# Shaping an antibody Fv against the small subunit of molybdopterin converting factor

The surface covered by this antibody spanned several strands of its target, parts of neighbouring helices and a C-terminal tail ending in two glycines. The target was the small subunit of molybdopterin converting factor from Actinomycetes.

Target sequence: MAVVTVRYWAGAKRAAGVDHEMLAADTVGRLRAVLAERPALLQLSVVASFLVDGQRAHDTTALGDGAEVDVLPPFAGG

Starting Fv: VH: EVQLVQSGAEVKKPGSSVKVSCKASGGSSISIPVSWVRQAPGQGLEWMGVINPLFGIKNYAQKFQGRVTITADESTSTAYMELSSLRSEDTAVYYCAREFLDLSSFKKEIYWGQGTLVTVSS VL: NFMLTQPHSVSESPGKTVTISCTRSSGSIGDDYVQWYQQRPGSAPTTVIYDDDERQSGVPDRFSGSIDSSSNSASLTISGLKTEDEADYYCQSVNYLPMYAVFGGGTKLTVL

In silico complex, binder last:
Amino acid sequence: MAVVTVRYWAGAKRAAGVDHEMLAADTVGRLRAVLAERPALLQLSVVASFLVDGQRAHDTTALGDGAEVDVLPPFAGG
Amino acid sequence: EVQLVQSGAEVKKPGSSVKVSCKASGGSSISIPVSWVRQAPGQGLEWMGVINPLFGIKNYAQKFQGRVTITADESTSTAYMELSSLRSEDTAVYYCAREFLDLSSFKKEIYWGQGTLVTVSS
Amino acid sequence: NFMLTQPHSVSESPGKTVTISCTRSSGSIGDDYVQWYQQRPGSAPTTVIYDDDERQSGVPDRFSGSIDSSSNSASLTISGLKTEDEADYYCQSVNYLPMYAVFGGGTKLTVL
């Protein structure tokens, strides 16, 4: 099980209550499920985009130890 | 240095369509939301809709449902807004706005295109 | 849905502080994010504040944004007012699901 740094942007930050945290997950889909277990993050987890080490990711994307994951809400202004 | 460059001004007849482009250049580009906003002469800003290219999901303001189509081409860093069945009240400056993320500083920025004047007249 | 109400105009002298309000008609101002944009005559908007209180790069720290849950409003505060601050200012509320945004009606700031 990889331990990754999760960074929260915009509305994800407010929902998570922190700017970042360390979580254990071996895929983005597992990480999405981990976030979905927290009531404050449930709705966001359904619609969030994920970047893994700065690159667009899908639920099947593998996570290595020390990966940096950015959680982005689907829309943040303009 | 991020720039959003929109296509040039257009003059259209009522009942026709217009397609405005918005190309991003400079800086690191990530597939992120693109919004379209218009401003009629002497009026305020009016939100038209948004596309999130990562999921291919989009939403339009109810006023424009059925007349607007927003699309994105990630390979060229270009977003498009097409408005059909044009009327004189659609005369406005059309703007795109895009997020850009600086992952190293953990900051985002929202940039605006220069605007595209669309004039609808008979 | 909801509306964002801004004063039509505000004015203040150079060196003073002005606050532009943005009041939400229904639902909580704190459920969404508030952005602030500046628009000079004949120009495209530029971003001043995003995510309630974060300044866009290059914006002086005399510009600040805040949220007041008790009045269900957001505010843009400009201290040390300068003549170049004379512009129209728009607030915007942004939501994730469904994805939408709402602009306020805009405020004309005059620096006398």

All structures and binding outcomes here were computed, and none was checked by experiment. Numbering runs sequentially along each chain rather than following an antibody scheme. Antibody residues are marked heavy-chain or light-chain, and unmarked residues belong to the target. Each mutant was made from, and compared with, the best design so far, called the reference.

## The heavy chain along the tail and strands

The first mutant combined heavy-chain S35R and V50I. The serine in CDR-H1 lay against the target's terminal G78, and the valine in CDR-H2 against F75. For binding to the target, the pair was predicted to be about neutral, so the starting design remained the reference. The arginine still met G78, but the isoleucine left F75 and only grazed G78. Gains and losses in the surrounding packing may have cancelled out.

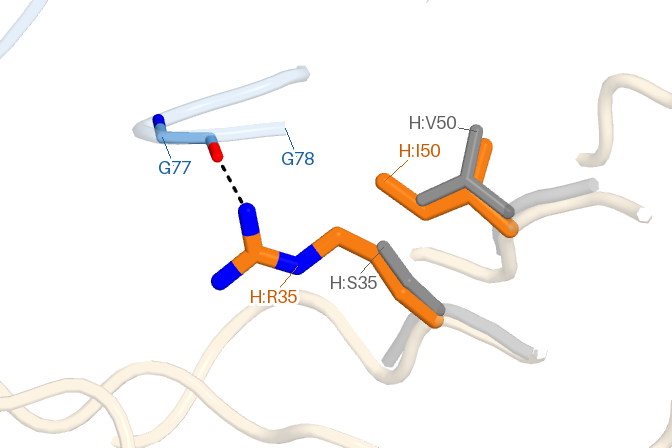
Heavy-chain S35R and V50I near target G77 and G78, with the old binder overlaid on the new pose, old side chains in gray, new ones in orange and target residues in blue. These views use one predicted model apiece and draw its polar contacts as dashes; the discussion ignores those that don't recur across predictions.

Next came heavy-chain L103T and F106Y, both in CDR-H3. The leucine touched W9 and hydrogen-bonded to R7 through its own backbone, while the phenylalanine rested on R7, Y8, W9 and D19. This mutant's predicted affinity was higher than that of the reference, and both substitutions were carried forward. The threonine kept the R7 bond but lost W9. The tyrosine stayed on R7 and W9 and added hydrogen bonds to the backbones of Y8 and D19. Its hydroxyl plausibly helped, although neither substitution was tested alone.

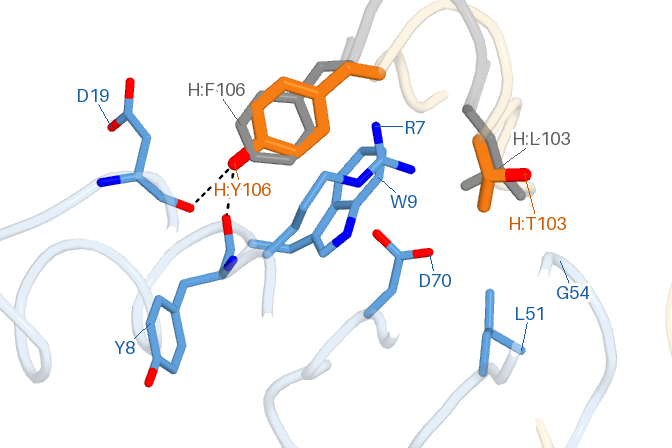
Heavy-chain L103T and F106Y beside target R7, Y8, W9 and D19.

## Where both chains surround the tail and the W9 strand

Heavy-chain N52Y was paired with light-chain D51P. The asparagine had hydrogen-bonded to the backbone of P74, and the aspartate had touched A10. Under these substitutions, computed affinity moved sharply downward, and both were dropped. The mutant could not be placed reliably on the target, so its contacts were unknown. Tyrosine may have crowded the tail, or proline may have distorted CDR-L2.

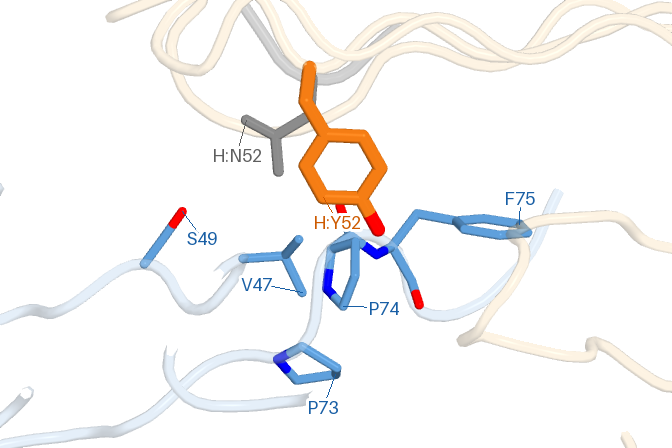
Heavy-chain N52Y, overlaid on the earlier pose, near target V47, S49, P74 and F75.

Heavy-chain Y106W and light-chain Q92A replaced the tyrosine bonded to Y8 and D19 and a glutamine that held G78 by packing and a backbone hydrogen bond. The mutant was expected to bind far less avidly than the reference and was discarded. No dependable structure emerged. Tryptophan lacks the hydroxyl and alanine the amide, so two separate anchors may have weakened together.

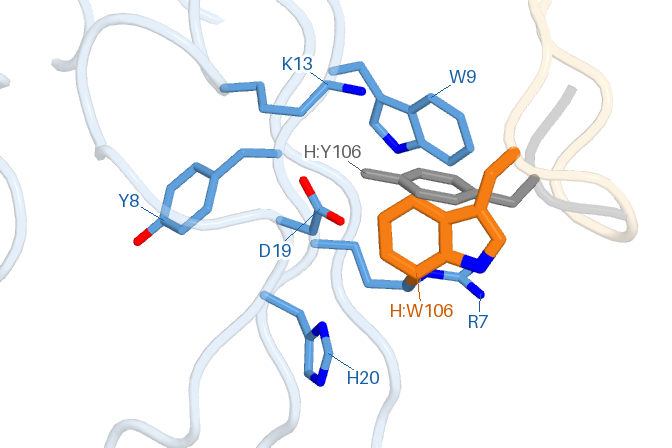
Heavy-chain Y106W among target R7, Y8, W9 and D19.

Another mutant joined heavy-chain E99R to light-chain D51M. The glutamate had lain against A76 and bonded to its backbone, while the aspartate met A10. Predicted binding suffered badly, and the reference stood. The binding geometry was uncertain, but a carboxylate can accept a hydrogen bond from a backbone amide whereas arginine cannot. The methionine could also have contributed.

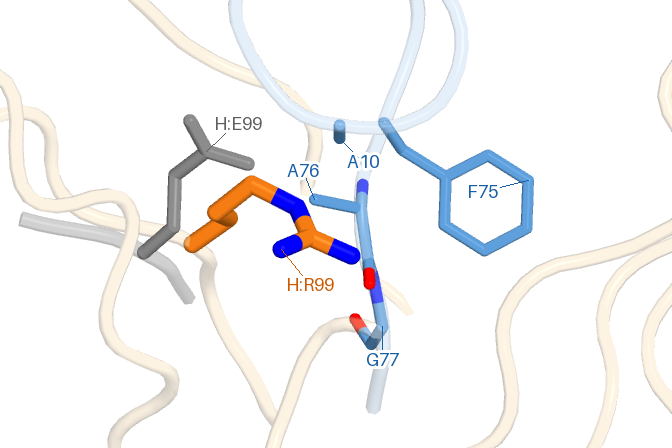
Heavy-chain E99R, overlaid on the earlier pose, with target A10, F75, A76 and G77.

Heavy-chain T103Q and light-chain G30Y altered residues whose backbones bonded to R7 and R14, respectively. In the prediction, the pair seemed to hurt binding severely, and it was set aside. There were no trustworthy contacts to inspect. Such backbone bonds need no particular side chain, but a bulky ring in place of glycine might have displaced CDR-L1.

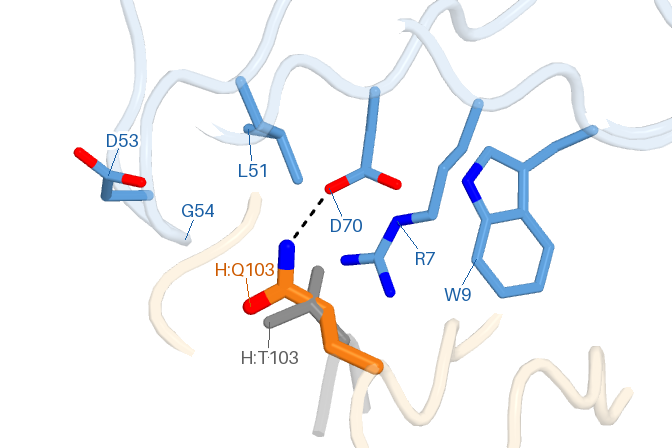
Heavy-chain T103Q near target R7, W9, L51 and D70.

Heavy-chain Y106H came with light-chain N95K. The tyrosine had packed against R7 and W9 while bonding to Y8 and D19, and the asparagine had only brushed F75. For modelled binding, the combination was detrimental and was not kept. Histidine retained only W9, lysine still just brushed F75, and heavy-chain E99 lost its bond to A76. The shorter ring probably could not reach the tyrosine's partners.

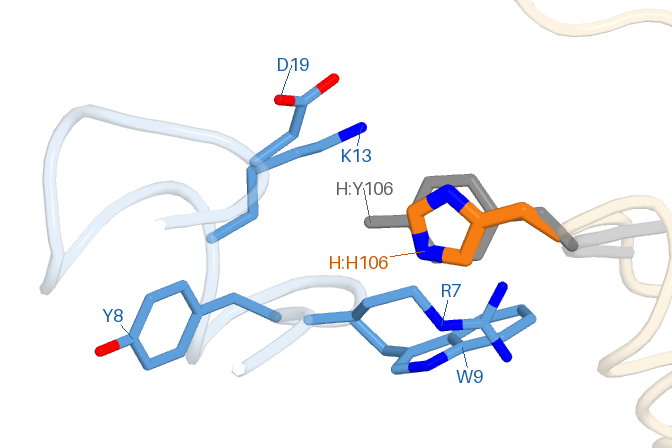
Heavy-chain Y106H beside target R7, Y8, W9 and D19.

Light-chain D52Y and V94Y replaced an aspartate salt-bridged to R14 and a valine nestled against F75, A76 and G77. Compared with that of the reference, this mutant's computed affinity was far lower, and it was abandoned. It gave no convincing bound arrangement. Losing the charge near R14, forcing a large ring against the tail, or both could have been responsible.

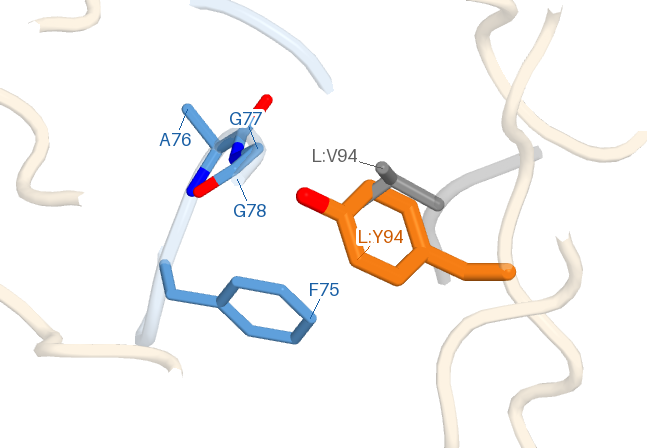
Light-chain V94Y, overlaid on the earlier pose, along target F75, A76, G77 and G78.

Heavy-chain I57E and Y106K put charges in place of an isoleucine that skimmed V47 and the tyrosine lying on R7 and W9. With this pair, predicted affinity fell steeply, leaving the reference unchanged. The complex was too uncertain to read. Lysine would have given up the aromatic packing and brought a positive charge near R7, while glutamate may have been poorly suited to hydrophobic V47.

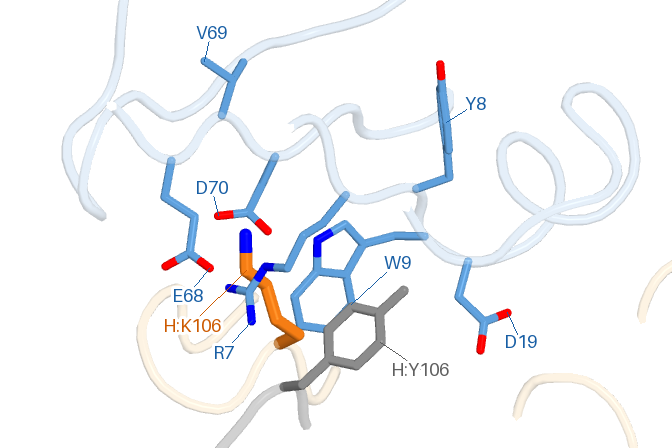
Heavy-chain Y106K, overlaid on the earlier pose, near target R7, Y8, W9 and D19.

## CDR-H1 and CDR-H3

Heavy-chain S29F and T103L changed a serine with no lasting target contact and the threonine whose backbone bonded to R7. The mutant was expected to bind about as well as the reference and was not adopted. The phenylalanine found no stable partner. The restored leucine kept the R7 bond and reached W9 and L51, so the contacts alone did not explain the lack of gain.

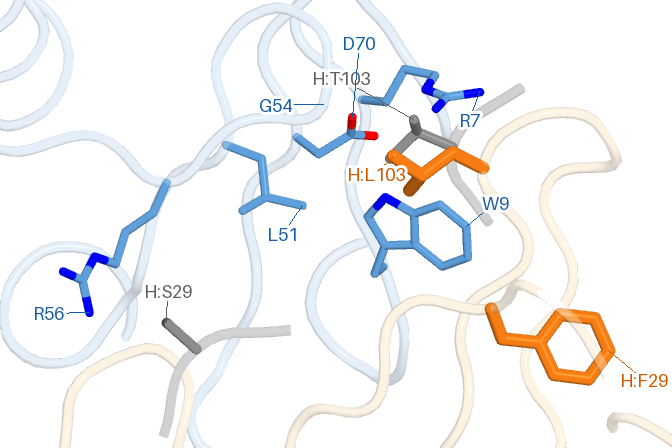
Heavy-chain S29F and T103L with target R7, W9, L51 and R56.

Heavy-chain T103L then appeared with heavy-chain K108R. The threonine had offered only its backbone bond to R7, and the lysine had leaned on W9. Predicted binding improved, and this mutant became the reference. Leucine again covered W9 and L51, while arginine reached A10 and A76 as well as W9. Since the leucine had brought no gain in the previous pairing, arginine was the likelier cause, perhaps because its broad, flat guanidinium group could bridge strand and tail.

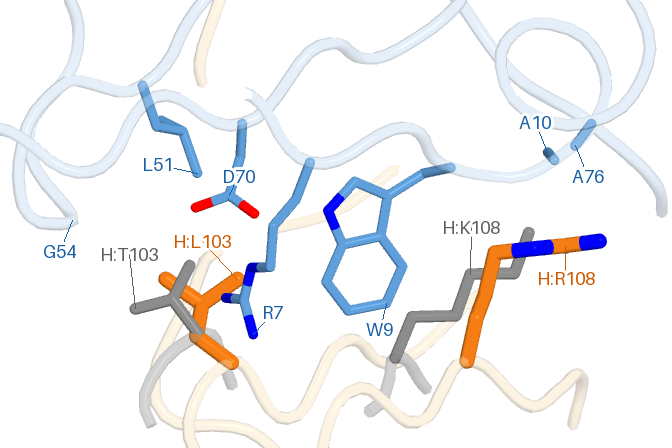
Heavy-chain T103L and K108R among target R7, W9, A10, L51 and A76.

Heavy-chain I32V and R108K changed an isoleucine with no consistent target contact and the arginine spanning W9, A10 and A76. The pair seemed to hurt modelled binding, so neither was kept. Valine likewise made no lasting contact, and lysine touched only W9. This supported the idea that arginine's shape mattered beyond its charge, though an indirect effect of the valine remained possible.

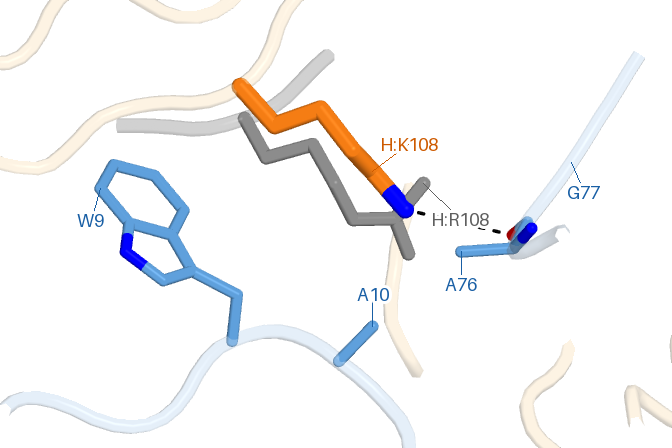
Heavy-chain R108K near target W9, A10, A76 and G77.

Heavy-chain S35L and Y106F each removed a hydroxyl. In this reference, the serine touched G78 and bonded to the backbone of G77, and the tyrosine bonded to the backbones of Y8 and D19. For binding, the pair was predicted to be detrimental, and the reference held. Leucine packed against F75 instead, while phenylalanine covered R7, Y8, W9 and D19. Both positions lost their hydrogen bonds, and new light-chain bonds to the tail apparently did not compensate.

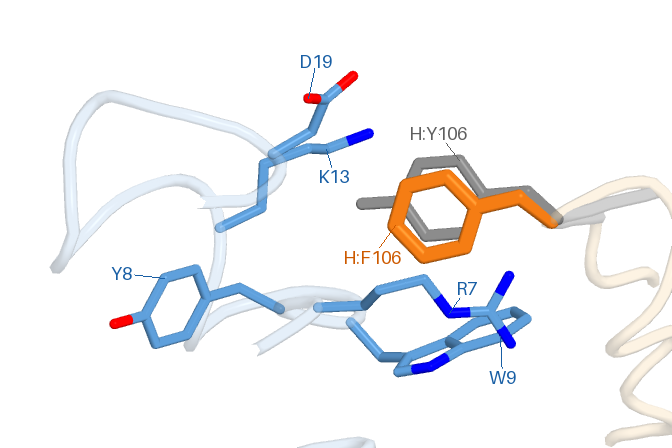
Heavy-chain Y106F beside target R7, Y8, W9 and D19.

## CDR-L1 and the R14 helix

Light-chain D31E and Y33D changed an aspartate with no persistent target contact and a tyrosine lying across A10, G11 and R14. The mutant's computed affinity was higher than that of the reference, and both substitutions were carried forward. The glutamate's backbone bonded to R14. The new aspartate kept A10, bonded to the backbone of G11 and formed a salt bridge with R14, and heavy-chain R108 gained a bond to the backbone of P73. A small acidic side chain probably complemented this basic helix better than a ring did.

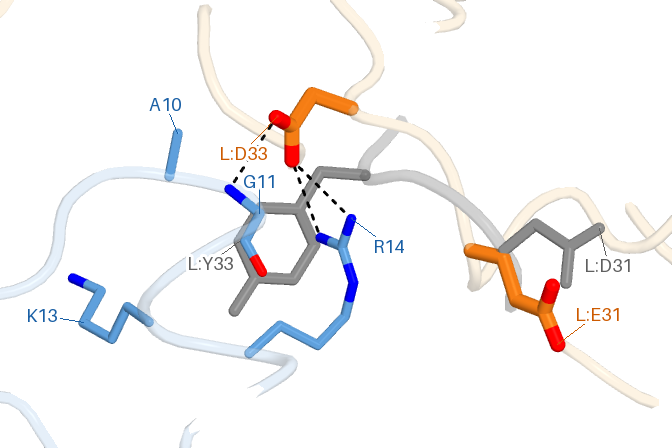
Light-chain D31E and Y33D with target A10, G11, K13 and R14.

Heavy-chain K107E was combined with light-chain D33Y. The lysine had scarcely reached W9, whereas the aspartate engaged A10, G11 and R14. Under these substitutions, predicted affinity moved downward, and both were dropped. The glutamate stayed marginal to W9. Tyrosine touched A10, G11, K13 and R14 and bonded to the backbones of A10 and R14, but the salt bridge disappeared, as did the tail bonds from heavy-chain S35 and R108. Broader packing seemingly could not replace them.

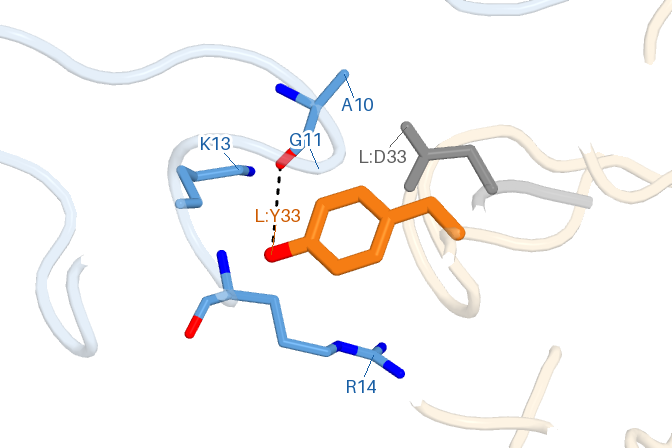
Light-chain D33Y beside target A10, G11, K13 and R14.

Light-chain G30T and D33Y replaced the glycine whose backbone bonded to R14 and the aspartate salt-bridged to that same arginine. This mutant was expected to bind less avidly than the reference and was not kept. Threonine preserved the backbone bond, while tyrosine merely rested on A10, G11 and R14. Heavy-chain S35 and R108 again lost their tail bonds. Two declines sharing one reversion pointed to the aspartate as the useful residue, although it was never changed alone.

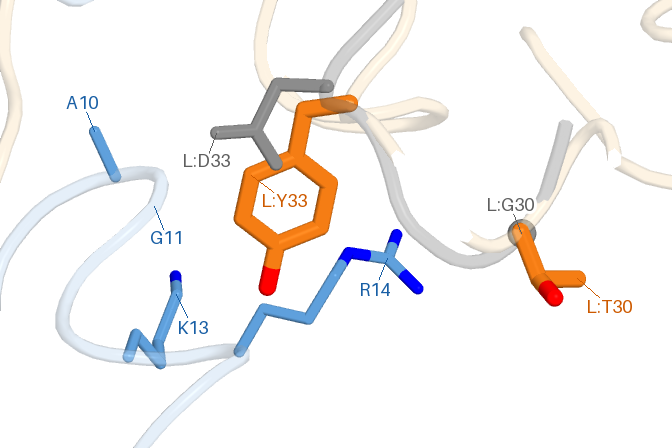
Light-chain G30T and D33Y near target A10, G11, K13 and R14, with the old binder overlaid on the new pose.

## The whole interface

The best design carried heavy-chain F106Y and K108R with light-chain D31E and Y33D, and heavy-chain position 103 had returned to leucine. It was predicted to bind far better than the starting Fv, with moderate confidence in the modelled interface.

Final Fv: VH: EVQLVQSGAEVKKPGSSVKVSCKASGGSSISIPVSWVRQAPGQGLEWMGVINPLFGIKNYAQKFQGRVTITADESTSTAYMELSSLRSEDTAVYYCAREFLDLSSYKREIYWGQGTLVTVSS VL: NFMLTQPHSVSESPGKTVTISCTRSSGSIGEDDVQWYQQRPGSAPTTVIYDDDERQSGVPDRFSGSIDSSSNSASLTISGLKTEDEADYYCQSVNYLPMYAVFGGGTKLTVL

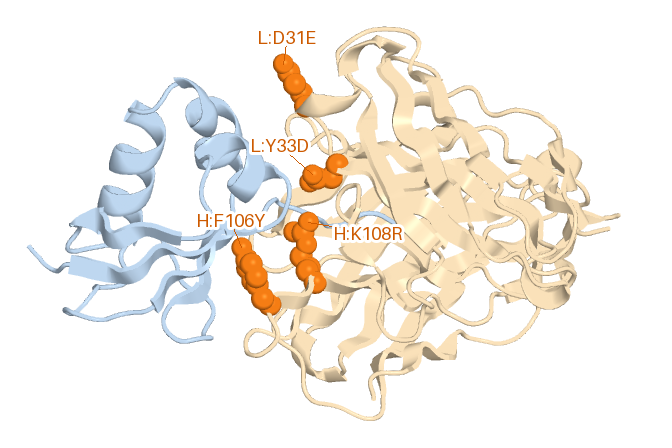
The final complex, with the target in pale blue, the binder in pale orange and side chains that differ from the start as orange spheres.

Along the target's W9 strand, the predictions favored packing combined with hydrogen bonds to the target backbone. Tyrosine suited heavy-chain 106, where mutants carrying phenylalanine, histidine, tryptophan or lysine all fared worse, and arginine at heavy-chain 108 linked W9 to the tail. Heavy-chain 103 accepted leucine or threonine. At the R14 helix, the predictions favored aspartates at light-chain 33 and 52, with glycine retained at light-chain 30.

Around the tail, they favored hydrogen-bonding side chains at heavy-chain S35, N52 and E99 and light-chain Q92, and compact hydrophobic ones such as light-chain V94 against F75. Because substitutions came in pairs, each preference remained an inference. Taken together, the predictions argued against putting bulky rings beside the tail, stripping away partners of the target's backbone, or removing negative charge near R14.